Nanobody mutations against a PemK-like, MazF-like toxin

The target is a PemK-like, MazF-like toxin of a type II toxin-antitoxin system from Halobacteria: MTRGQLPNRIRRGDVVWVEDPFGFDASDGTDDPDDHPYVIISTDAHPFHGTEYLAMLITTTERDEAIGVQDTDWEYGSLSKPSYISPWTVVTVKDSALFGYQGQLEPIVVDTAVEQLPPYVGL

The starting nanobody, numbered sequentially rather than by an antibody scheme: DVQLVESGGGVVQPGGSLRLSCVASGYTSGLQVMGWYRQAPGKEREKVAHIIGADRKDYADSAKGRFTISRDESKNTVYLQMNSLRPEDTAAYYCRAMNLDIDEDYWGQGTLVTVSS

The predicted pose of the binder on its target:
Amino acid sequence: MTRGQLPNRIRRGDVVWVEDPFGFDASDGTDDPDDHPYVIISTDAHPFHGTEYLAMLITTTERDEAIGVQDTDWEYGSLSKPSYISPWTVVTVKDSALFGYQGQLEPIVVDTAVEQLPPYVGL
Amino acid sequence: DVQLVESGGGVVQPGGSLRLSCVASGYTSGLQVMGWYRQAPGKEREKVAHIIGADRKDYADSAKGRFTISRDESKNTVYLQMNSLRPEDTAAYYCRAMNLDIDEDYWGQGTLVTVSS
């Protein structure tokens, strides 16, 4: 799915694929086979909403600290492998770097993941 | 305003097949997600399948391997091909469409599927 297949409006709970969220804006890499989906956790209260979003990494690595994503946790959409939200991996993603749309998670699972974050930053 | 009209329901024997259709009319250019839900008598409505855009699909466990959702955007129509039908598939089937840009959901009136010998 290219950028033109994404919804015009990206919302909290959307699961998206992101081109090189930790690197530069060059798209000429043959490089990284380890692309991961991300769940958007920010709302329109974000000062640069529409251009930038906060997101949490989703991986297939099971850890006690991760939030497992069940098939029933999706409003719509799915992932083919067992998937886990990593609340300790929060990134800013640029709207221009989004290239795939996987669906949307229900608010309760996003809330559960976000609620893990305050202790990690000393709250 | 968006209206959804389902068709294709009926009575079929176990092991049979049916194809449901849902035609969308009105302002349909912003419908990014379409799907099928079902409700058996005495049970809650449950997801069957969704299609995101033209080709990204997801299915409930009860539908995987037997049902196929598809969409013909030129006809504003979404289909559910149901194969290997079982008595437990007996339900009213409802079409759902979503415009994600304005947070609007639309539902059809439903079409009845009965699987019985």

All structures and binding changes described here are computational predictions, not experimental observations.

1. What does I102->F do in the nanobody's CDR3? Predicted binding is essentially unchanged. The isoleucine has no stable contact with the target, and the larger ring only grazes target R9, apparently adding little. The starting design remains the parent sequence.

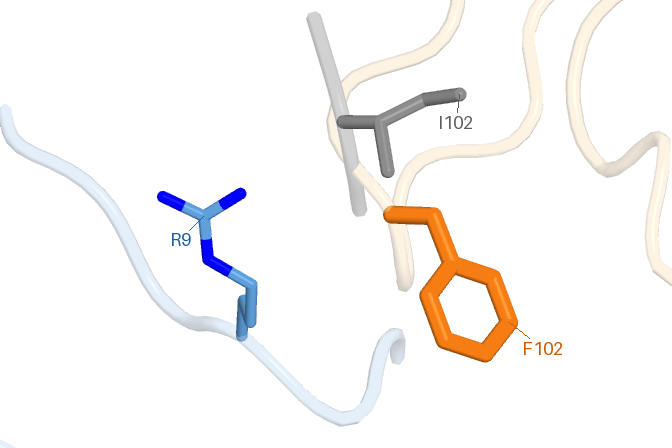
I102->F near target R9, with the old side chain in gray, the new one in orange and target residues in blue. Each close-up shows one of several predicted models, with close polar atoms joined by dashes; the text goes by what most predictions agree on, which may be fewer bonds.

2. How does D58->T in CDR2 fare together with I102->D? The variant is expected to be a weaker binder and is dropped. D58 lies against target G77 and hydrogen-bonds to its backbone, while I102 has no steady partner. The variant cannot be placed reliably on the target, so neither mutation can be singled out.

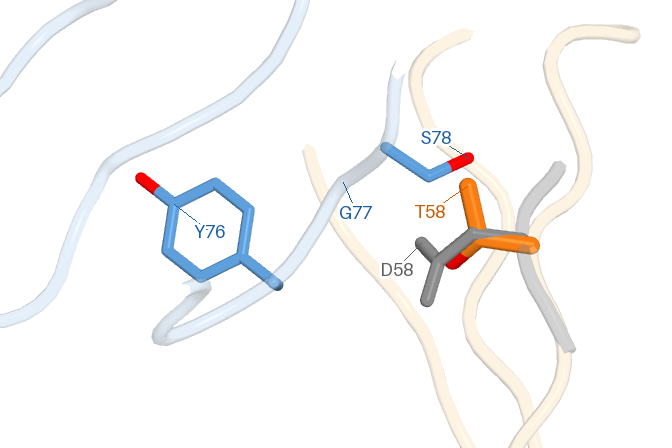
D58->T beside target Y76, G77 and S78.

3. What happens with V33->F in CDR1 and L100->I in CDR3? Predicted binding is sharply reduced, and both are discarded. V33 rests on target Y76, and L100 sits against target P7, Y76 and Y101. A bulky ring or a shifted branch point could crowd this shared patch, but the variant has no dependable bound structure to confirm it.

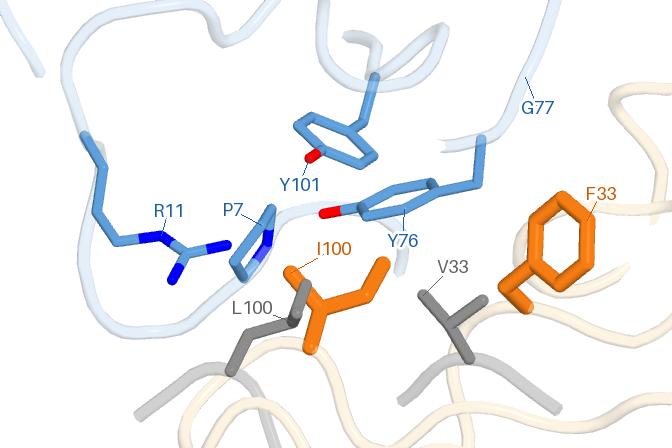
L100->I and V33->F around target P7, Y76 and Y101.

4. What about L100->R? This mutation is predicted to improve binding. Leucine offers only nonpolar contact with target P7, Y76 and Y101. Arginine still touches P7, but also forms a salt bridge with target D14 and hydrogen bonds to Y76, Y101 and the backbone of R9. It lies against target R11 too, despite their like charges. The site seems to suit a long side chain whose charged tip can reach several polar partners. This variant becomes the parent sequence.

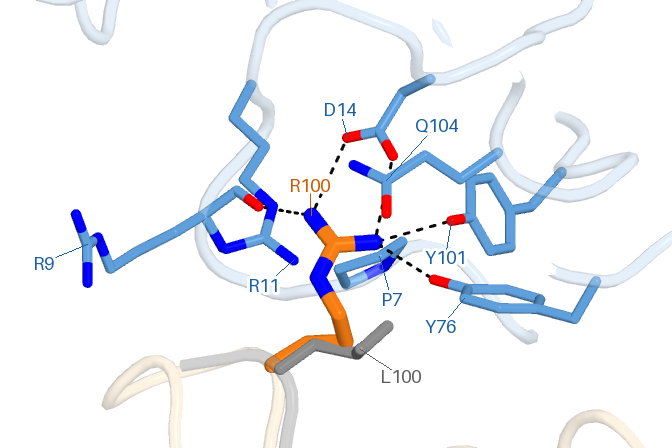
L100->R among target P7, R9, R11, D14, Y76 and Y101.

5. Does M98->I in CDR3 make a difference? Predicted binding is about the same. Methionine and isoleucine both lean on target Y76, suggesting that either nonpolar shape serves here. The parent sequence keeps M98.

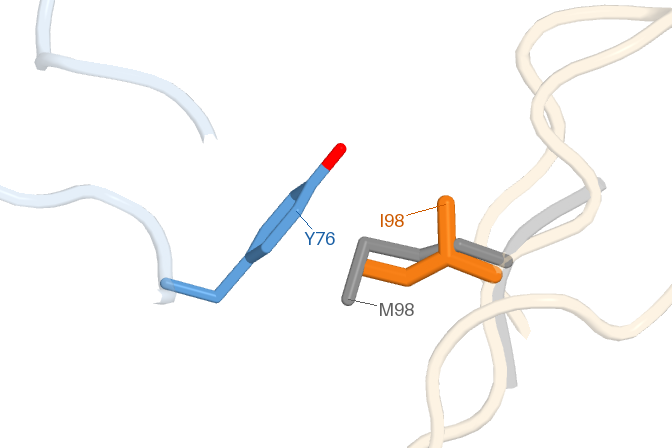
M98->I next to target Y76.

6. How does the CDR2 mutation D58->Y turn out? It is computed to be highly unfavorable and is rejected. The compact aspartate hydrogen-bonds to the backbone of target G77, whereas the tyrosine variant has no credible binding position. The ring may be too large for such a close approach to the target's main chain.

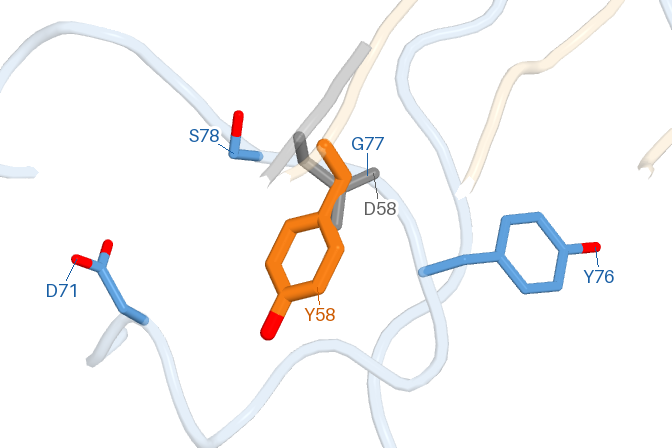
D58->Y near target D71, Y76, G77 and S78.

7. What comes of combining V33->I with the CDR2 mutations I52->R, G53->A and A54->G? The variant is expected to be a much weaker binder, and the parent sequence stands. V33 and I52 both contact target Y76, and I52 also meets target Y101, while G53 and A54 only skim target Q5. Putting a charge against the tyrosines is a plausible cost, but with four mutations and no reliable complex the cause stays open.

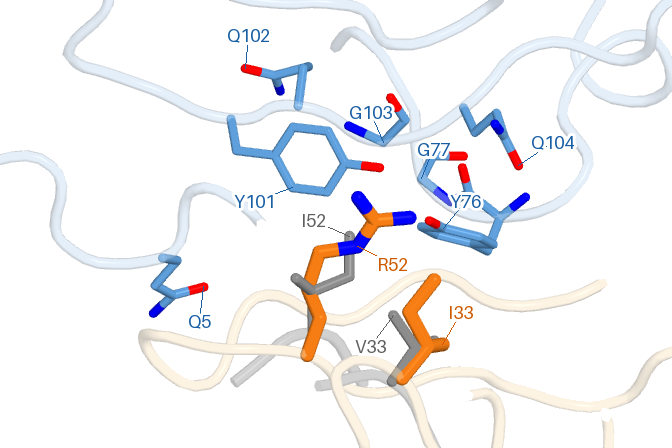
I52->R and V33->I near target Y76 and Y101, with the variant overlaid on the parent sequence's pose.

8. What if two aspartates are lengthened, D58->E in CDR2 and D101->E in CDR3? The pair is expected to reduce affinity and is not kept. E58 trades the hydrogen bond to the target G77 backbone for one to target S78. D101 holds target N8 by both side chain and backbone and bonds to target R9 through its own main chain, whereas E101 retains only a bond to N8. Two hydrogen bonds appear elsewhere, but the salt bridge from binder K64 to target D71 goes, as does I52's contact with target Y101. The longer side chains may nudge the interface out of register.

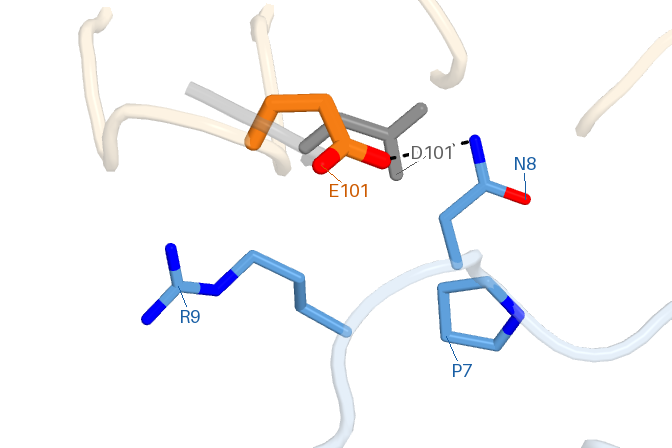
D101->E beside target P7, N8 and R9.

9. How do D55->K and R56->Y behave in CDR2? Together they are predicted to impair binding severely, so neither is retained. Lysine loses the aspartate's hydrogen bond to target Q5. Tyrosine stays against target Q102 and hydrogen-bonds to it and to target S78, but gives up the arginine's bond to the target Y101 backbone. The new bonds apparently do not compensate, though the contacts hardly explain so large a drop.

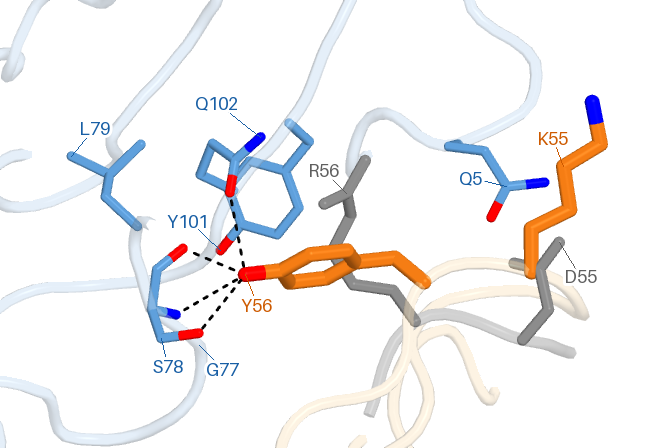
R56->Y and D55->K near target Q5, S78, Y101 and Q102.

10. What is the effect of R100->F in CDR3? Predicted binding is greatly reduced, and R100 stays. No trustworthy complex emerges for the variant. Phenylalanine can supply neither the salt bridge to target D14 nor the side-chain hydrogen bonds of arginine, which probably matter more here than aromatic contact with the target's tyrosines.

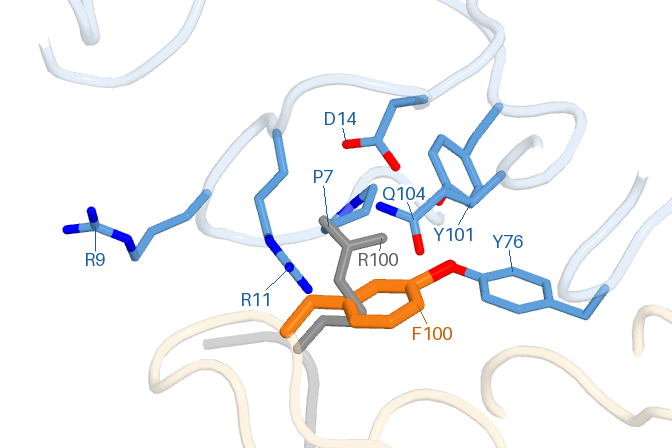
R100->F among target P7, R11, D14, Y76 and Y101.

11. And R100->F paired with R56->N? This variant is also expected to be a far weaker binder and is set aside. It removes the arginine that reaches target D14 and the one that bonds to the target Y101 backbone, and its placement is uncertain. Since R100->F alone is heavily penalized, little can be learned about N56.

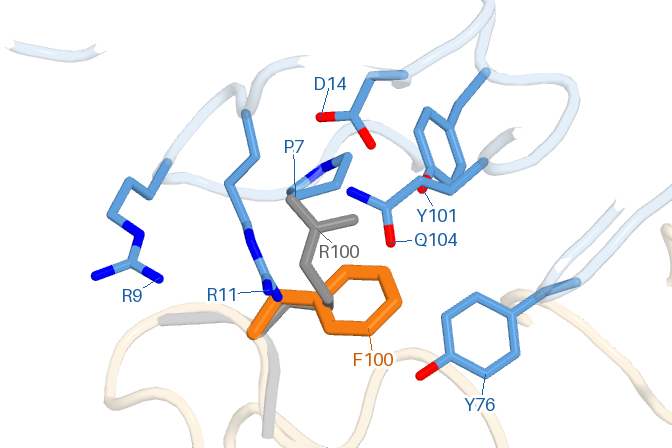
R100->F from the double variant, near target R9, D14, Y76 and Y101.

12. What follows from I52->V in CDR2 with I102->T in CDR3? The combination is computed to be strongly unfavorable and is discarded. Valine still touches target Y76 and Y101, threonine loses only a glancing contact with target R9, and binder D101 loses its bond to the target N8 backbone. The smaller valine may fill its space less well, but these modest shifts do not account for the size of the loss.

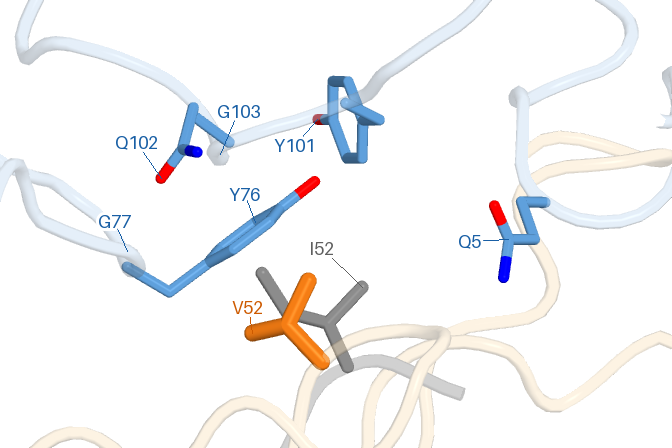
I52->V against target Y76 and Y101.

13. Where do R56->V in CDR2 and D101->S in CDR3 lead? They are expected to enhance affinity. Valine gives up the bond to the target Y101 backbone but nestles among target T2, R3, G77 and Q102. Serine keeps one hydrogen bond to target N8 and the main-chain bond to target R9. Binder K57 gains a backbone bond to target S78 and D58 now touches target Y76, while K47 loses a bond to target W74. A compact residue at 56 may let CDR2 settle closer, although the two mutations are not tested separately. Both enter the parent sequence.

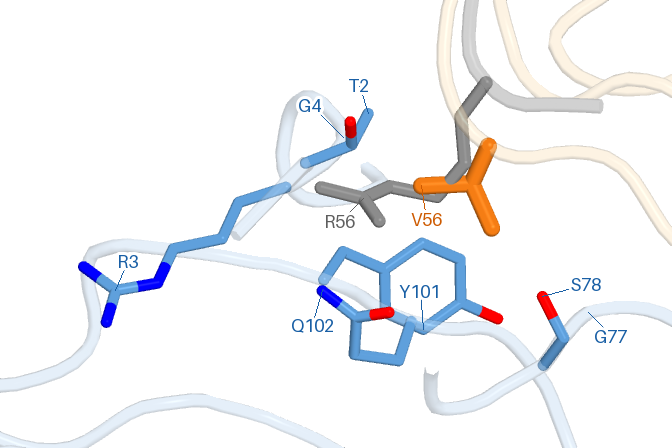
R56->V among target T2, R3, G77 and Q102.

14. What does A54->G do by itself in CDR2? Predicted binding is reduced, so A54 stays. Neither residue has a lasting contact with the target, leaving no direct explanation. Glycine might make the loop more flexible in this sequence context.

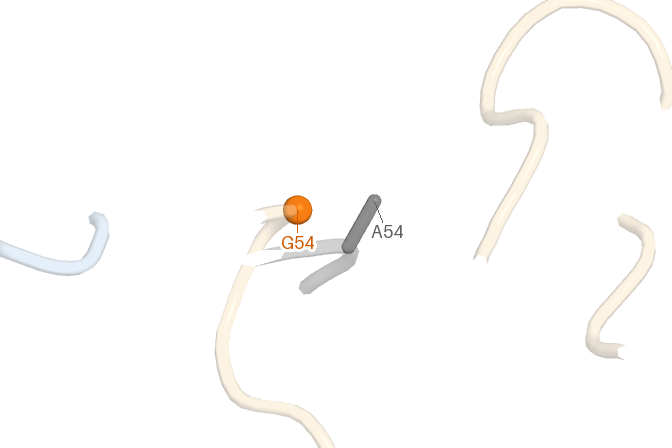
A54->G, with no target residue close enough to be drawn.

15. How does D58->T fare on its own? It is predicted to impair binding and is not adopted. Threonine preserves the hydrogen bond to the target G77 backbone, but its contact shifts from target Y76 to S78, and binder V56 parts from target Q102. Salt bridges appear from binder K47 to target E106 and from binder R96 to target E75, without rescuing the variant. Aspartate's shape or charge seems to matter beyond that one hydrogen bond.

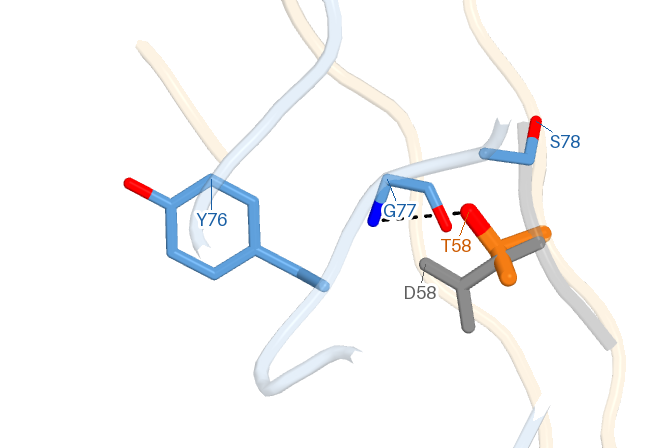
D58->T alongside target Y76, G77 and S78.

16. What results from I52->L and V56->S in CDR2, plus R100->L and S101->I in CDR3? Predicted binding is drastically reduced, and all four are dropped. The variant has no convincing bound arrangement. It alters the residues facing the target's tyrosines and N-terminus, and removes the side chains that bond to target D14 and N8. Losing R100 probably contributes, given the earlier mutations there.

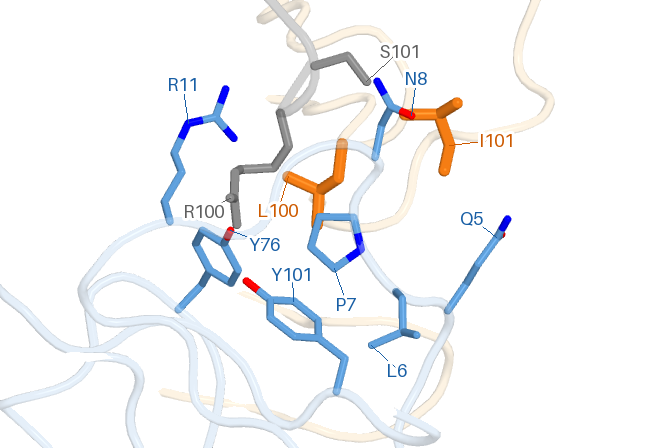
R100->L and S101->I near target P7, N8, R11, Y76 and Y101.

17. What about G53->A and A54->G in CDR2, with M98->I and N99->D in CDR3? Predicted binding is improved. G53 has no steady contact, but A53 lies against target Q5 and forms a backbone-to-backbone hydrogen bond with it, while G54 brushes target residues 2 to 5. I98 stays on target Y76, and position 99 remains without a partner. Binder R96 gains a salt bridge to target E75, and S101 loses its bond to target N8. Since A54->G alone is unfavorable and M98->I was neutral earlier, a reshaped turn at 53 and 54 is a plausible but unproven cause. This variant becomes the parent sequence.

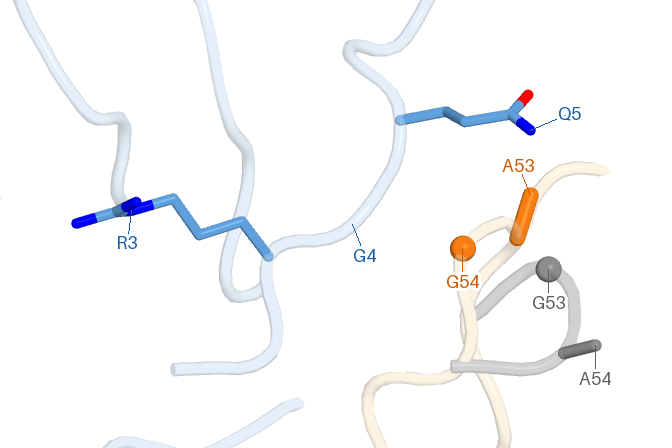
G53->A and A54->G beside target R3, G4 and Q5.

18. How do D58->H in CDR2 and S101->T in CDR3 perform? The variant is expected to be a much weaker binder and is rejected. Histidine hydrogen-bonds to target D71 instead of the G77 backbone, while binder K64 loses its salt bridge to D71 and V56 leaves target Q102. Threonine, like serine, only grazes target N8 and R9, so position 58 is the likelier cause.

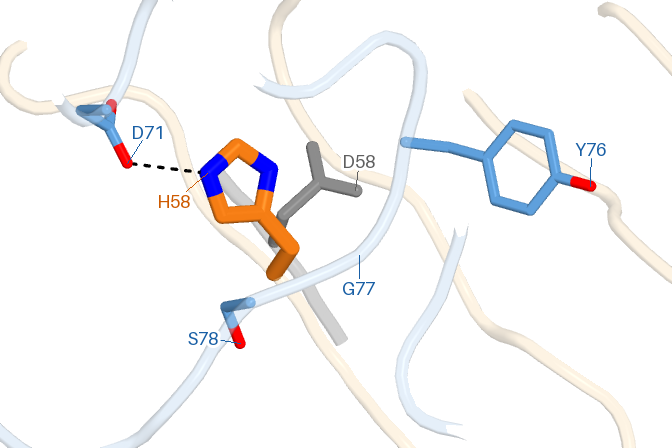
D58->H near target D71, G77 and S78.

19. What happens with V56->A in CDR2 and R96->K, I98->P and S101->P in CDR3? The set is computed to be very unfavorable and is not kept. V56 contacts target T2, R3 and Q102, R96 pairs with target E75, and I98 covers target Y76. Alanine offers less surface and two prolines could distort CDR3, but without a reliable complex these remain guesses.

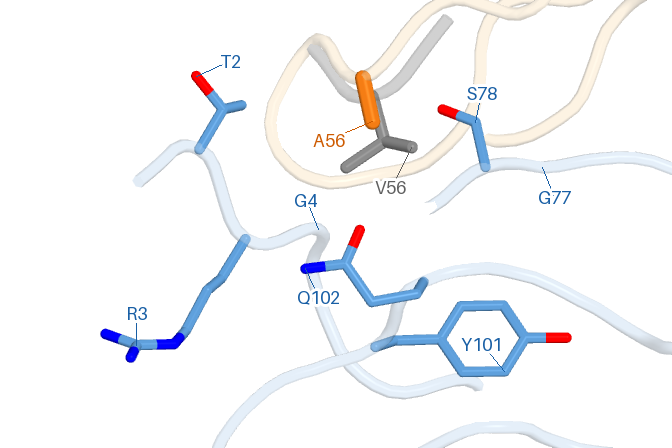
V56->A near target T2, R3 and Q102, with the variant overlaid on the parent sequence's pose.

The best design overall is variant 17, which carries G53->A, A54->G, R56->V, M98->I, N99->D, L100->R and D101->S. It has a confidently modelled interface and is expected to be a much stronger binder than the starting design: DVQLVESGGGVVQPGGSLRLSCVASGYTSGLQVMGWYRQAPGKEREKVAHIIAGDVKDYADSAKGRFTISRDESKNTVYLQMNSLRPEDTAAYYCRAIDRSIDEDYWGQGTLVTVSS

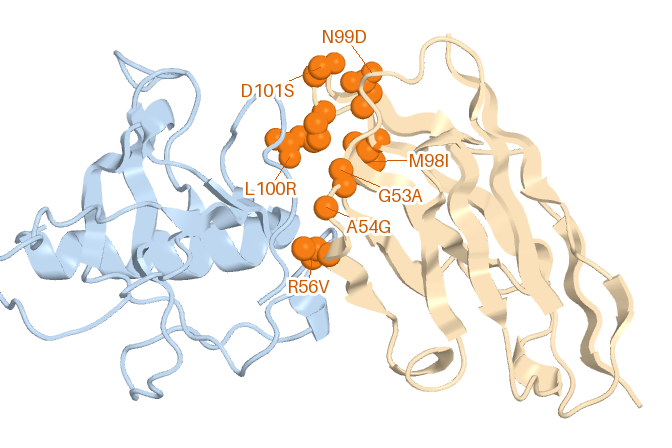
The final complex, with the target in pale blue, the nanobody in pale orange and side chains that differ from the start as orange spheres.

Against this target, the predictions favor a largely nonpolar cover for target Y76, formed by binder V33, H50, I52 and either isoleucine or methionine at 98. Beside it they favor arginine at 100, which reaches target D14 and hydrogen-bonds to both tyrosines, Y76 and Y101. In CDR2 they favor aspartate at 58 against the target G77 backbone, and small residues along the target's N-terminal stretch: A53, G54 and V56, each gained only in combination with other mutations. Salt bridges from binder K64, R96 and D103 to target D71, E75 and R11, respectively, complete the modelled interface.

The predictions argue against leucine or phenylalanine at 100, replacing D58, and glycine at 54 on its own. Every variant that alters V33 or I52 also fares badly, though always with other mutations present. Extra bulk at 102 brings no predicted gain, and new hydrogen bonds or salt bridges are no guarantee of improvement when existing contacts are lost.